# A nanobody against an alanine-rich helix

Let's begin with an alanine. It sits among other alanines on a helix of our target, a DNA-packaging protein from Bacillota, and its side chain offers a binder just one methyl group. How does a nanobody take hold of a surface like that?

Here is the target: MMLELVRKALRVDGPDHDEEIQGLIAAARADLALSGVALEKAQSDDDPLIERAIITYCRAEFDYADQATDKLRQSYEMLKRHLTLSEEYRGGSS

And here is the starting nanobody: DVQLVESGGGLVQPGGSLRLSCAASESILRIGNMAWYRQGPGEQRELVAVILTNGKALYADSVKGRFTISRDNAKNMVYLLMSNLRPEDTAVYYCNRLGGNPWGQGTQVTVSS

In silico complex, binder last:
């Protein structure tokens, strides 16, 4: 489950942050789709690259005061660019 | 089953503005994240803007700075304020939840001099 994967990546126990985390997951999926990733891929729960992109986004945004935040944002942007240029993930025609 | 009715489209000159409205048959808080899509002549439907339940708005690059999505949870309304319209914005505009089905009839926006 995406929520459980993100909880582990953020080192968060229990459900106290679930509403915030689910909001970040939804924001990541929306950003991918708006950037040109196919909607069905952006909504996927079982694609490893989509999972990696969502986790990276959530790590960058959950604790924005961390110095690693800039590097995480750069990593997300690089992975997003890779996805938008990949025929498998790109929305619209082949 | 949720019904969404789009309105507010019309003919507008380049540089003009329109405000689109989406009336929902049930609570948009329960529906969740809402979006506007558009489909130009002979094109595939594309996602234009998303408004999350927490109020965060996200936009396609082609409309950033020109379009504003908002939601009024009390009125079960979603809006798209379109400014500085261009001929390439001509499309049928659809409201839905993010990733949703089925689609309504939409509302036609035509930007022409």
């Amino acid at each position: 489950m995406m929520l459980e994967l993100v909880r582990k990546a953020l080192r968060v126990d229990g459900p106290d942050h679930d509403e915030e985390i689910q909001g970040l997951i939804a924001a990541a999926r929306a950003d991918l789709a708006l950037s040109g990733v196919a909607l069905e891929k952006a909504q996927s729960d079982d694609d490893p690259l989509i999972e990696r992109a969502i986790i990276t986004y959530c790590r960058a945004e959950f604790d924005y005061a961390d110095q690693a935040t800039d590097k995480l944002r750069q990593s997300y942007e690089m992975l997003k660019r890779h996805l938008t240029l990949s025929e498998e993930y790109r929305g619209g025609s082949s | 089953d949720v019904q969404l009715v789009e309105s507010g489209g019309g003919l507008v000159q380049p540089g003009g503005s329109l405000r689109l409205s989406c009336a929902a048959s049930e609570s948009i808080l329960r529906i969740g994240n809402m979006a506007w899509y558009r489909q130009g002549p002979g094109e595939q439907r594309e996602l234009v803007a998303v408004i999350l339940t927490n109020g965060k708005a996200l936009y396609a690059d082609s409309v950033k700075g020109r379009f504003t999505i908002s939601r009024d949870n009390a009125k079960n309304m979603v809006y798209l304020l379109m400014s500085n319209l261009r001929p390439e914005d001509t499309a049928v505009y659809y409201c839905n939840r993010l990733g949703g089905n089925p689609w309504g009839q939409g509302t036609q926006v035509t930007v022409s001099s």

Every structure and every change in binding we discuss is computed, not measured. Residues are numbered sequentially along each chain, without an antibody numbering scheme. Each variant makes one substitution in the best nanobody so far, which I'll call the template.

At the outset, the nanobody's framework residue L47 rests on target A33 and L34. Its CDR2 loop brings V50, L52, K56 and L58 to the helix, and CDR3 contributes L98.

## The helix face around target A30 and D31

We start in CDR2 with V50L. The valine lies against target A30 and L34. Following this substitution, predicted binding is reduced, and the nanobody can't be placed with confidence. Leucine is also hydrophobic but reaches farther, so it may hold the two surfaces apart.

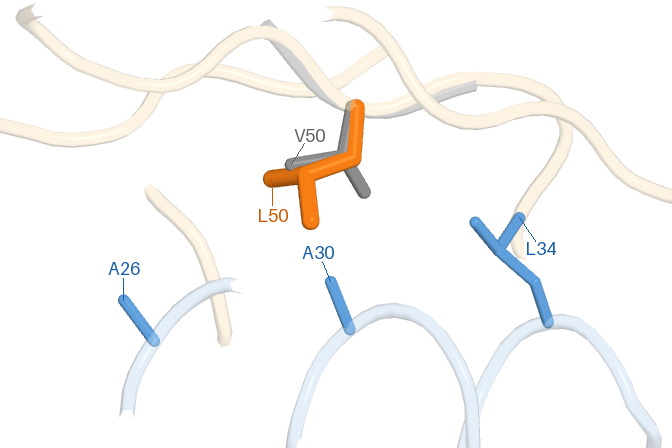
V50L laid onto the template's pose, with the old side chain in gray, the new one in orange, and target A26, A30 and L34 in blue. The close-ups each come from a single predicted structure, whose polar contacts are dashed; a bond that most other predictions lack is treated as absent in the text.

Farther along CDR2, L58F puts a ring in place of the leucine that rests on target D31. This variant's predicted affinity decreases. We get no dependable structure of the complex, but a broad, rigid ring may fit poorly beside that aspartate.

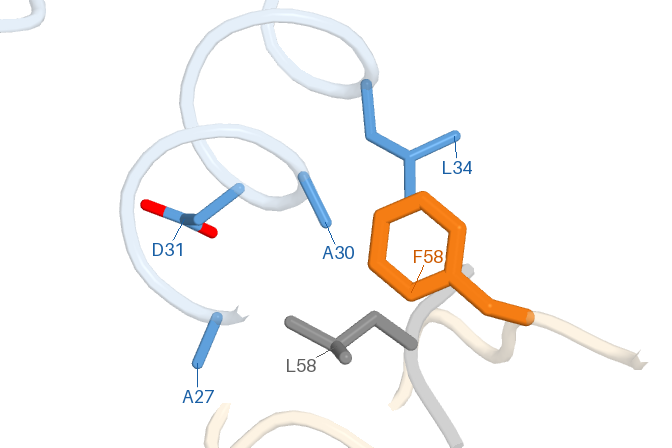
L58F with target A27, A30, D31 and L34.

Over in CDR3, L98A trims the leucine touching target A30 to a methyl group. Modeling suggests that the binder loses affinity, and its position becomes uncertain. Since the target's alanine projects so little, the nanobody probably has to supply the reach.

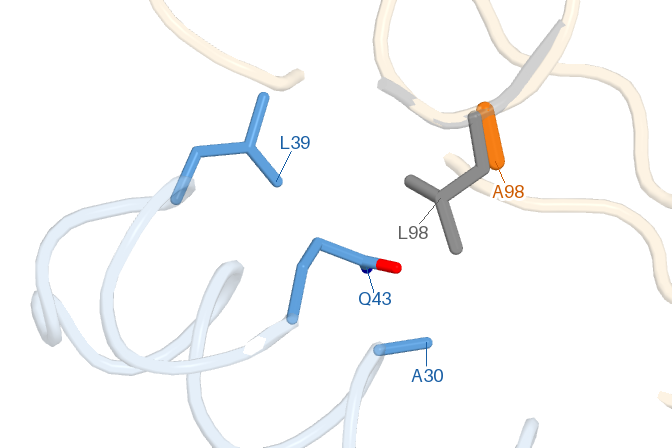
L98A laid onto the template's pose, beside target A30, L39 and Q43.

L58I returns to the leucine on target D31 and moves its branch closer to the backbone. The computed verdict is detrimental, with no clear binding arrangement. These side chains are isomers, so I would suspect shape rather than size.

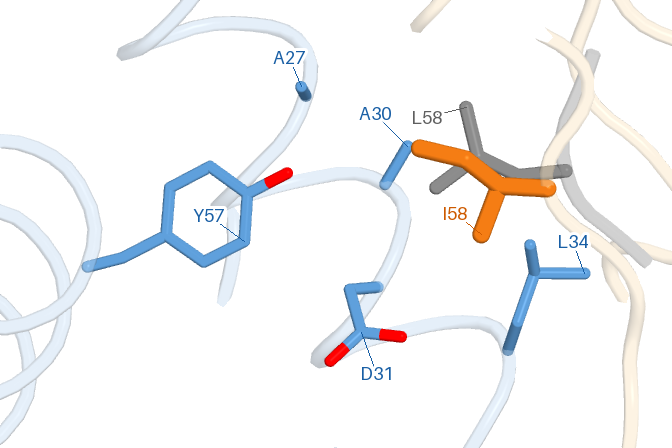
L58I with target A27, A30, D31, L34 and Y57.

V50I adds one carbon to the valine against target A30 and L34, keeping its early branch. Compared with the template, predicted binding is weaker, and the docking is unreliable. Both leucine and isoleucine fall short here, which suggests little spare room.

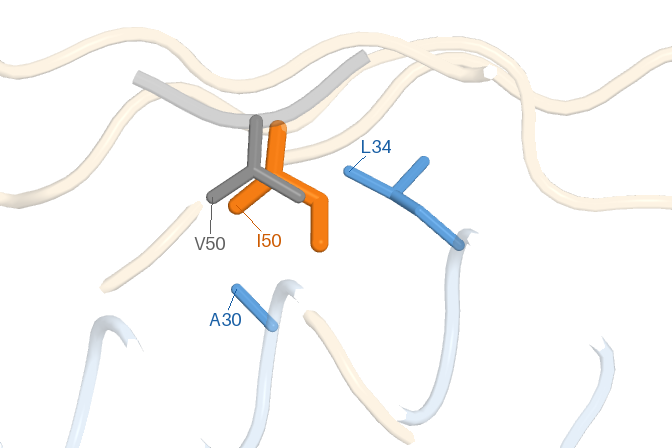
V50I with target A30 and L34.

## The borders of the CDR2 patch

The nanobody's Y59 only grazes target L34, and Y59F removes its hydroxyl. After this substitution, modeled binding is reduced, with no trustworthy placement. Such a faint contact doesn't explain the loss, so let's attach that result to this particular template.

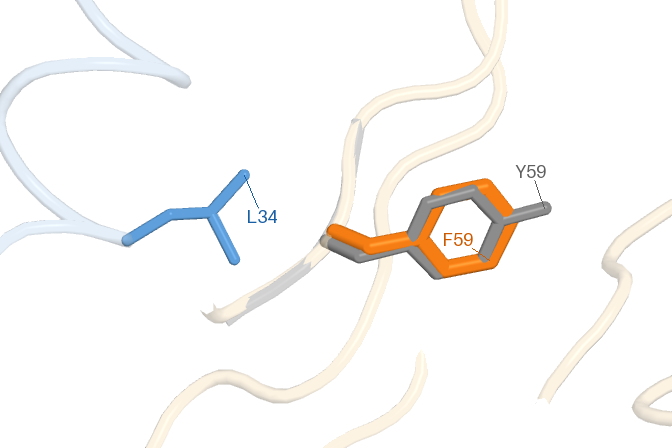
Y59F beside target L34.

At the other end of the patch, L52Y replaces the leucine covering target A26 and A27. The variant's expected affinity decreases, and its contacts can't be assigned reliably. Tyrosine's long, flat side chain may settle over these alanines less comfortably than a branched one.

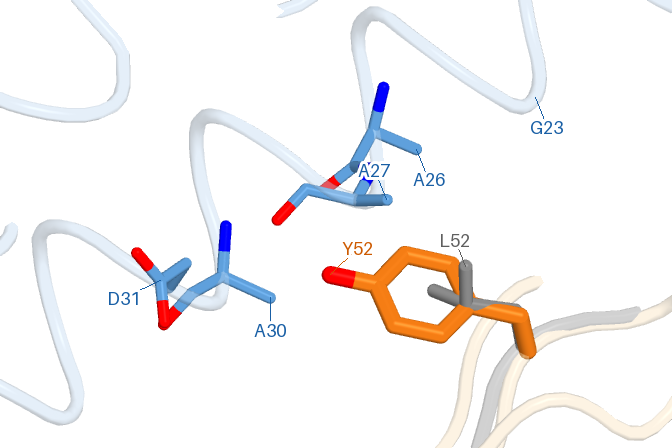
L52Y laid onto the template's pose, with target G23, A26, A27, A30 and D31.

## CDR3 and the surface toward target L39

L98V gives us a shorter branched side chain where leucine meets target A30. Modeling suggests that the binder loses affinity, and no convincing complex emerges. Taken with alanine, valine hints that being nonpolar is insufficient without enough length.

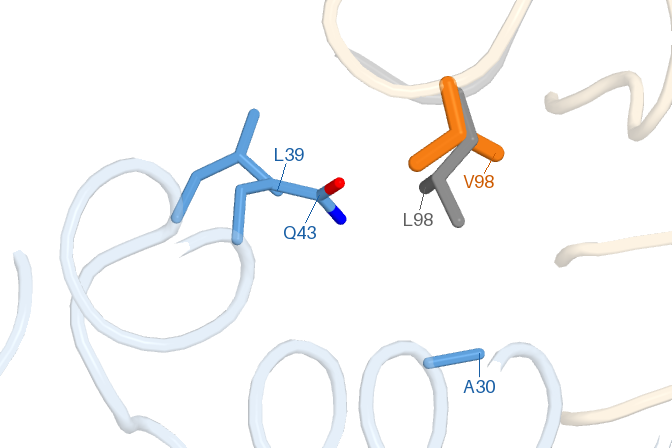
L98V laid onto the template's pose, near target A30, L39 and Q43.

Next door, G99K puts a long, positively charged side chain on a glycine that just brushes target L39. The prediction comes back as detrimental, with the binding geometry unresolved. Lysine might crowd the interface, or the loop might need glycine's backbone freedom.

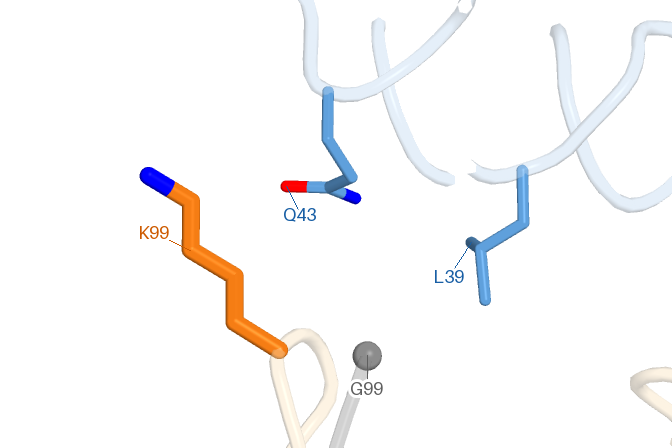
G99K with target L39 and Q43.

L98F exchanges the leucine on target A30 for an aromatic ring. Against the template, predicted binding is stronger. Phenylalanine keeps target A30 and also reaches R29, A33, L39 and Q43. The likely benefit is more buried nonpolar surface, since even arginine and glutamine have carbon stems that a ring can lean on. We carry L98F forward in the template.

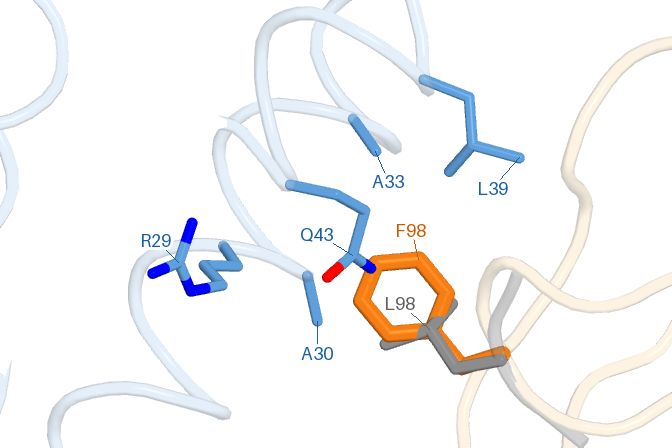
L98F with target R29, A30, A33, L39 and Q43.

## CDR1 and the helix near target A26

In CDR1, N33Y enlarges an asparagine that lightly touches target A26. Following the substitution, predicted binding is sharply reduced, and the nanobody has no well-defined position. Perhaps the ring intrudes on the helix or displaces neighboring loops.

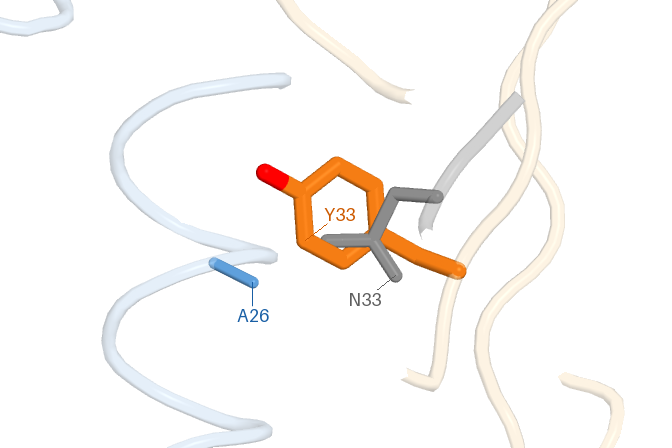
The nanobody's N33Y beside target A26.

Nearby in CDR2, L52F changes the leucine over target A26 and A27. This variant's computed affinity decreases. The ring still touches both alanines, but the nanobody's V50 loses target A30 and L34, and its K56 loses target A27. I read this as bulk propping the interface open, which could account for the tyrosine result too.

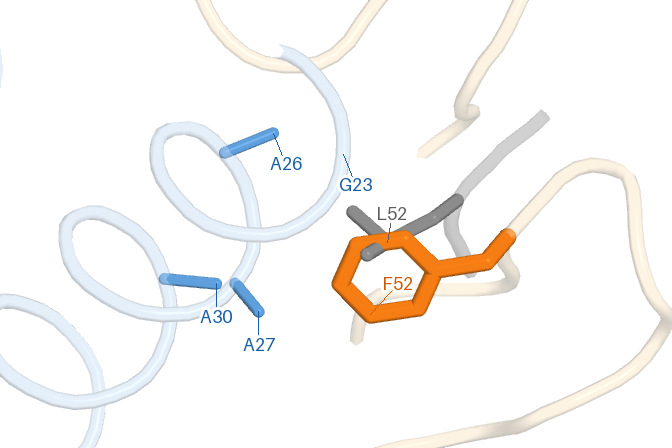
L52F with target G23, A26, A27 and A30.

R30S replaces an arginine in the nanobody's CDR1 that has no consistent contact with the target. Modeling suggests that the binder gains affinity. Serine makes no lasting contact either, so the interface offers no direct explanation, though loop shape or charge could matter. R30S joins L98F in the template.

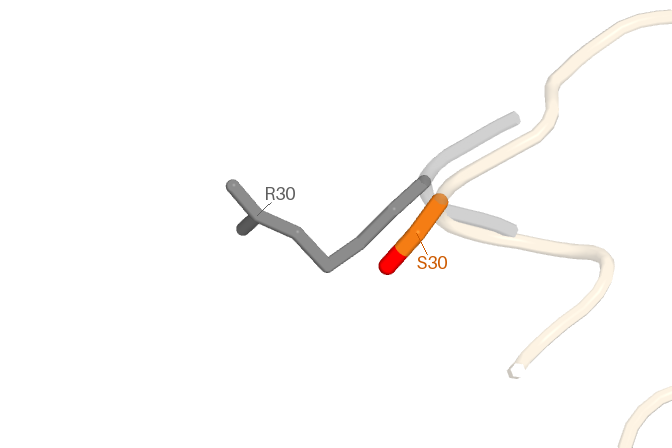
The nanobody's R30S, with no target residue close enough to show.

G32D introduces a negative charge at a CDR1 glycine, again without a regular partner on the target. The computed verdict is beneficial. Aspartate finds no steady partner, and the nanobody's K56 actually lets go of target A27, so contacts don't explain the gain. A stiffer loop or a more negative binder is a possibility. The template now takes on G32D as well.

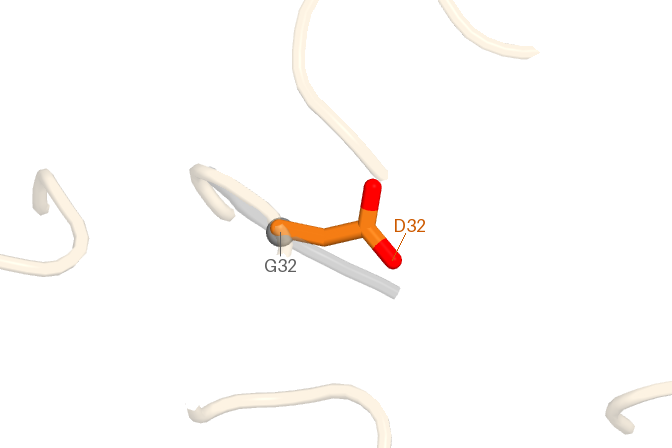
The nanobody's G32D, with no target residue within drawing range.

## The rim beside target L34

Y59I swaps the tyrosine skimming target L34 for a branched aliphatic residue. Relative to the template, predicted binding is far weaker. Isoleucine still skims that leucine, while the nanobody's neighboring L58 shifts from target D31 to L34. The ring at 59 may therefore help position this stretch of CDR2.

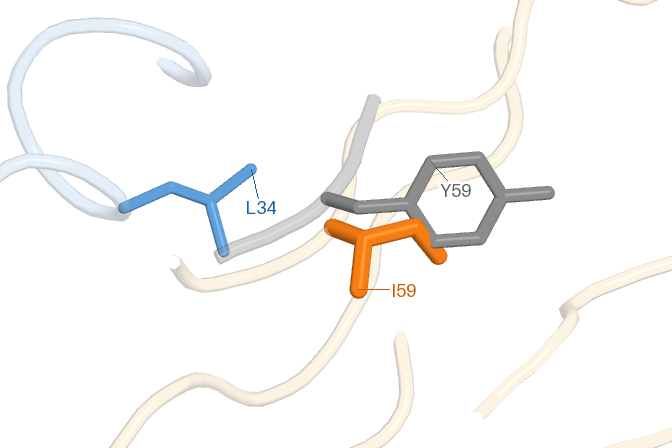
Y59I beside target L34.

Now we see Y59F on the updated template, where the tyrosine remains at the fringe of target L34. Following the substitution, modeled binding is essentially unaltered, and the template keeps tyrosine. Phenylalanine makes the same glancing contact, so the hydroxyl seems dispensable here. Notice that this substitution ranks lower on the starting design: its effect appears to depend on the surrounding sequence.

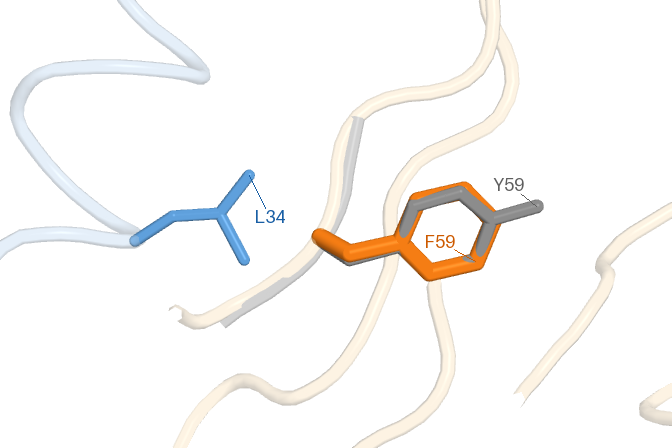
Y59F on the updated template, beside target L34.

## The side chains over target A26 and A30

F98Y adds a hydroxyl to the ring lying among target R29, A30, A33, L39 and Q43. The variant's predicted affinity decreases steeply, and we can't trust its placement. The hydroxyl may lack room, or it may give up water without finding a hydrogen-bond partner.

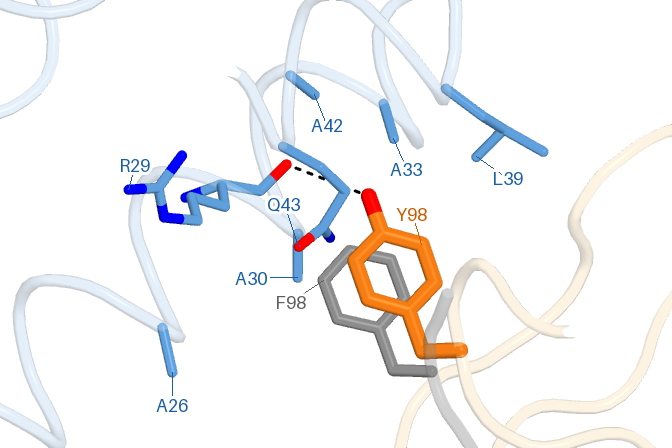
F98Y with target A26, R29, A30, A33, L39, A42 and Q43.

L52E puts a carboxylate where leucine covers target A26 and A27. Modeling suggests that the binder loses a great deal of affinity, with no reliable bound arrangement. Alanine side chains can't compensate a buried charge, which is a plausible reason for the loss.

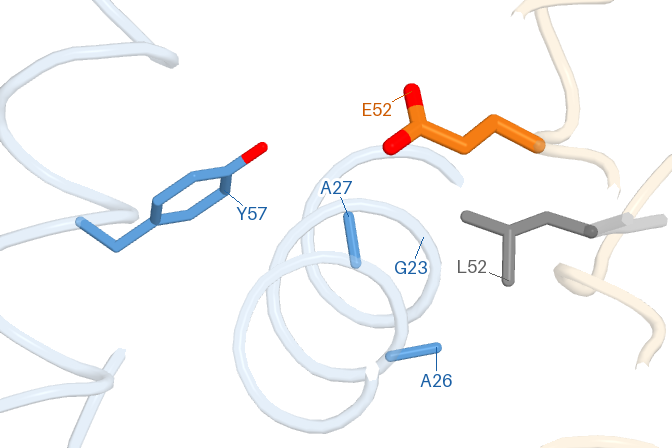
L52E with target G23, A26, A27 and Y57.

F98D puts a short acid in place of the ring spanning target R29, A30, A33, L39 and Q43. The predicted effect is strongly detrimental, and the complex is poorly defined. You might imagine a salt bridge to target R29, but we have no evidence for one. Losing the ring and bringing charge onto a largely nonpolar patch probably both hurt.

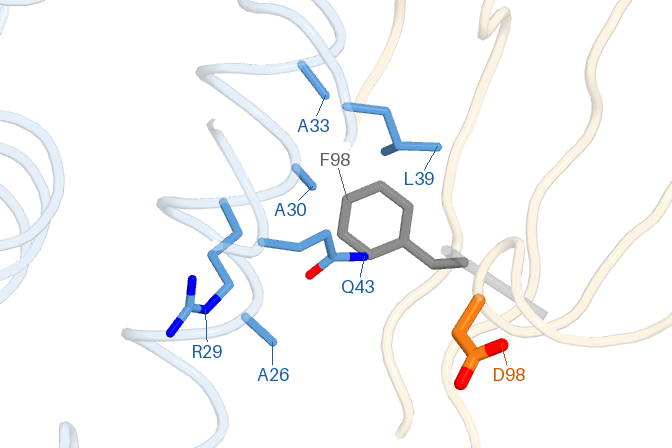
F98D laid onto the template's pose, with target A26, R29, A30, A33, L39 and Q43.

## The interface as a whole

Our best design carries R30S, G32D and L98F. Its predicted binding is far better than the starting nanobody's, although confidence in the modeled interface is only moderate.

Here is its sequence: DVQLVESGGGLVQPGGSLRLSCAASESILSIDNMAWYRQGPGEQRELVAVILTNGKALYADSVKGRFTISRDNAKNMVYLLMSNLRPEDTAVYYCNRFGGNPWGQGTQVTVSS

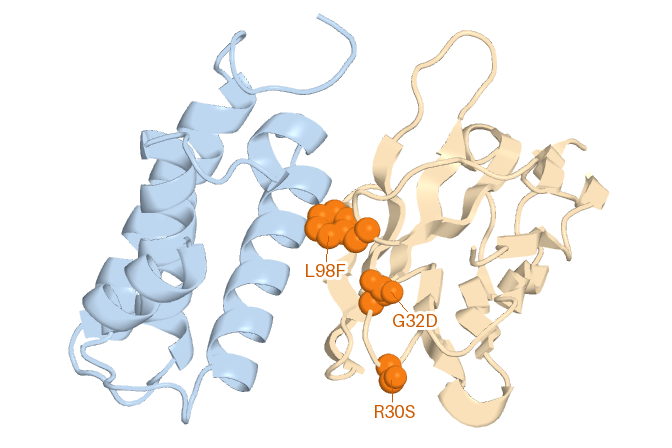
The final complex, with the target in pale blue, the nanobody in pale orange, and the side chains changed by R30S, G32D and L98F as orange spheres.

So what does this target want? The predictions favor a closely fitted hydrophobic surface along its helix. The nanobody's L47 covers target A33 and L34, V50 meets target A30 and L34, L52 lies over target A26 and A27, and L58 rests on target D31. L47 is never varied, but among the residues tried, the preference is for compact valine at 50 and leucine at 52 and 58. Position 98 is where a ring pays off, with phenylalanine reaching from target A30 toward L39 and Q43.

Around that core, the predictions favor serine at nanobody position 30 and aspartate at 32, for reasons the contacts leave open, along with an aromatic ring at 59. They argue against tyrosine at 33, lysine at 99, extra bulk at 50 or 52, and a shorter side chain at 98. Especially costly in these models are an acid at 52 and either an acid or a hydroxyl at 98, so keep the side chains over the target's alanines nonpolar and sized to fit.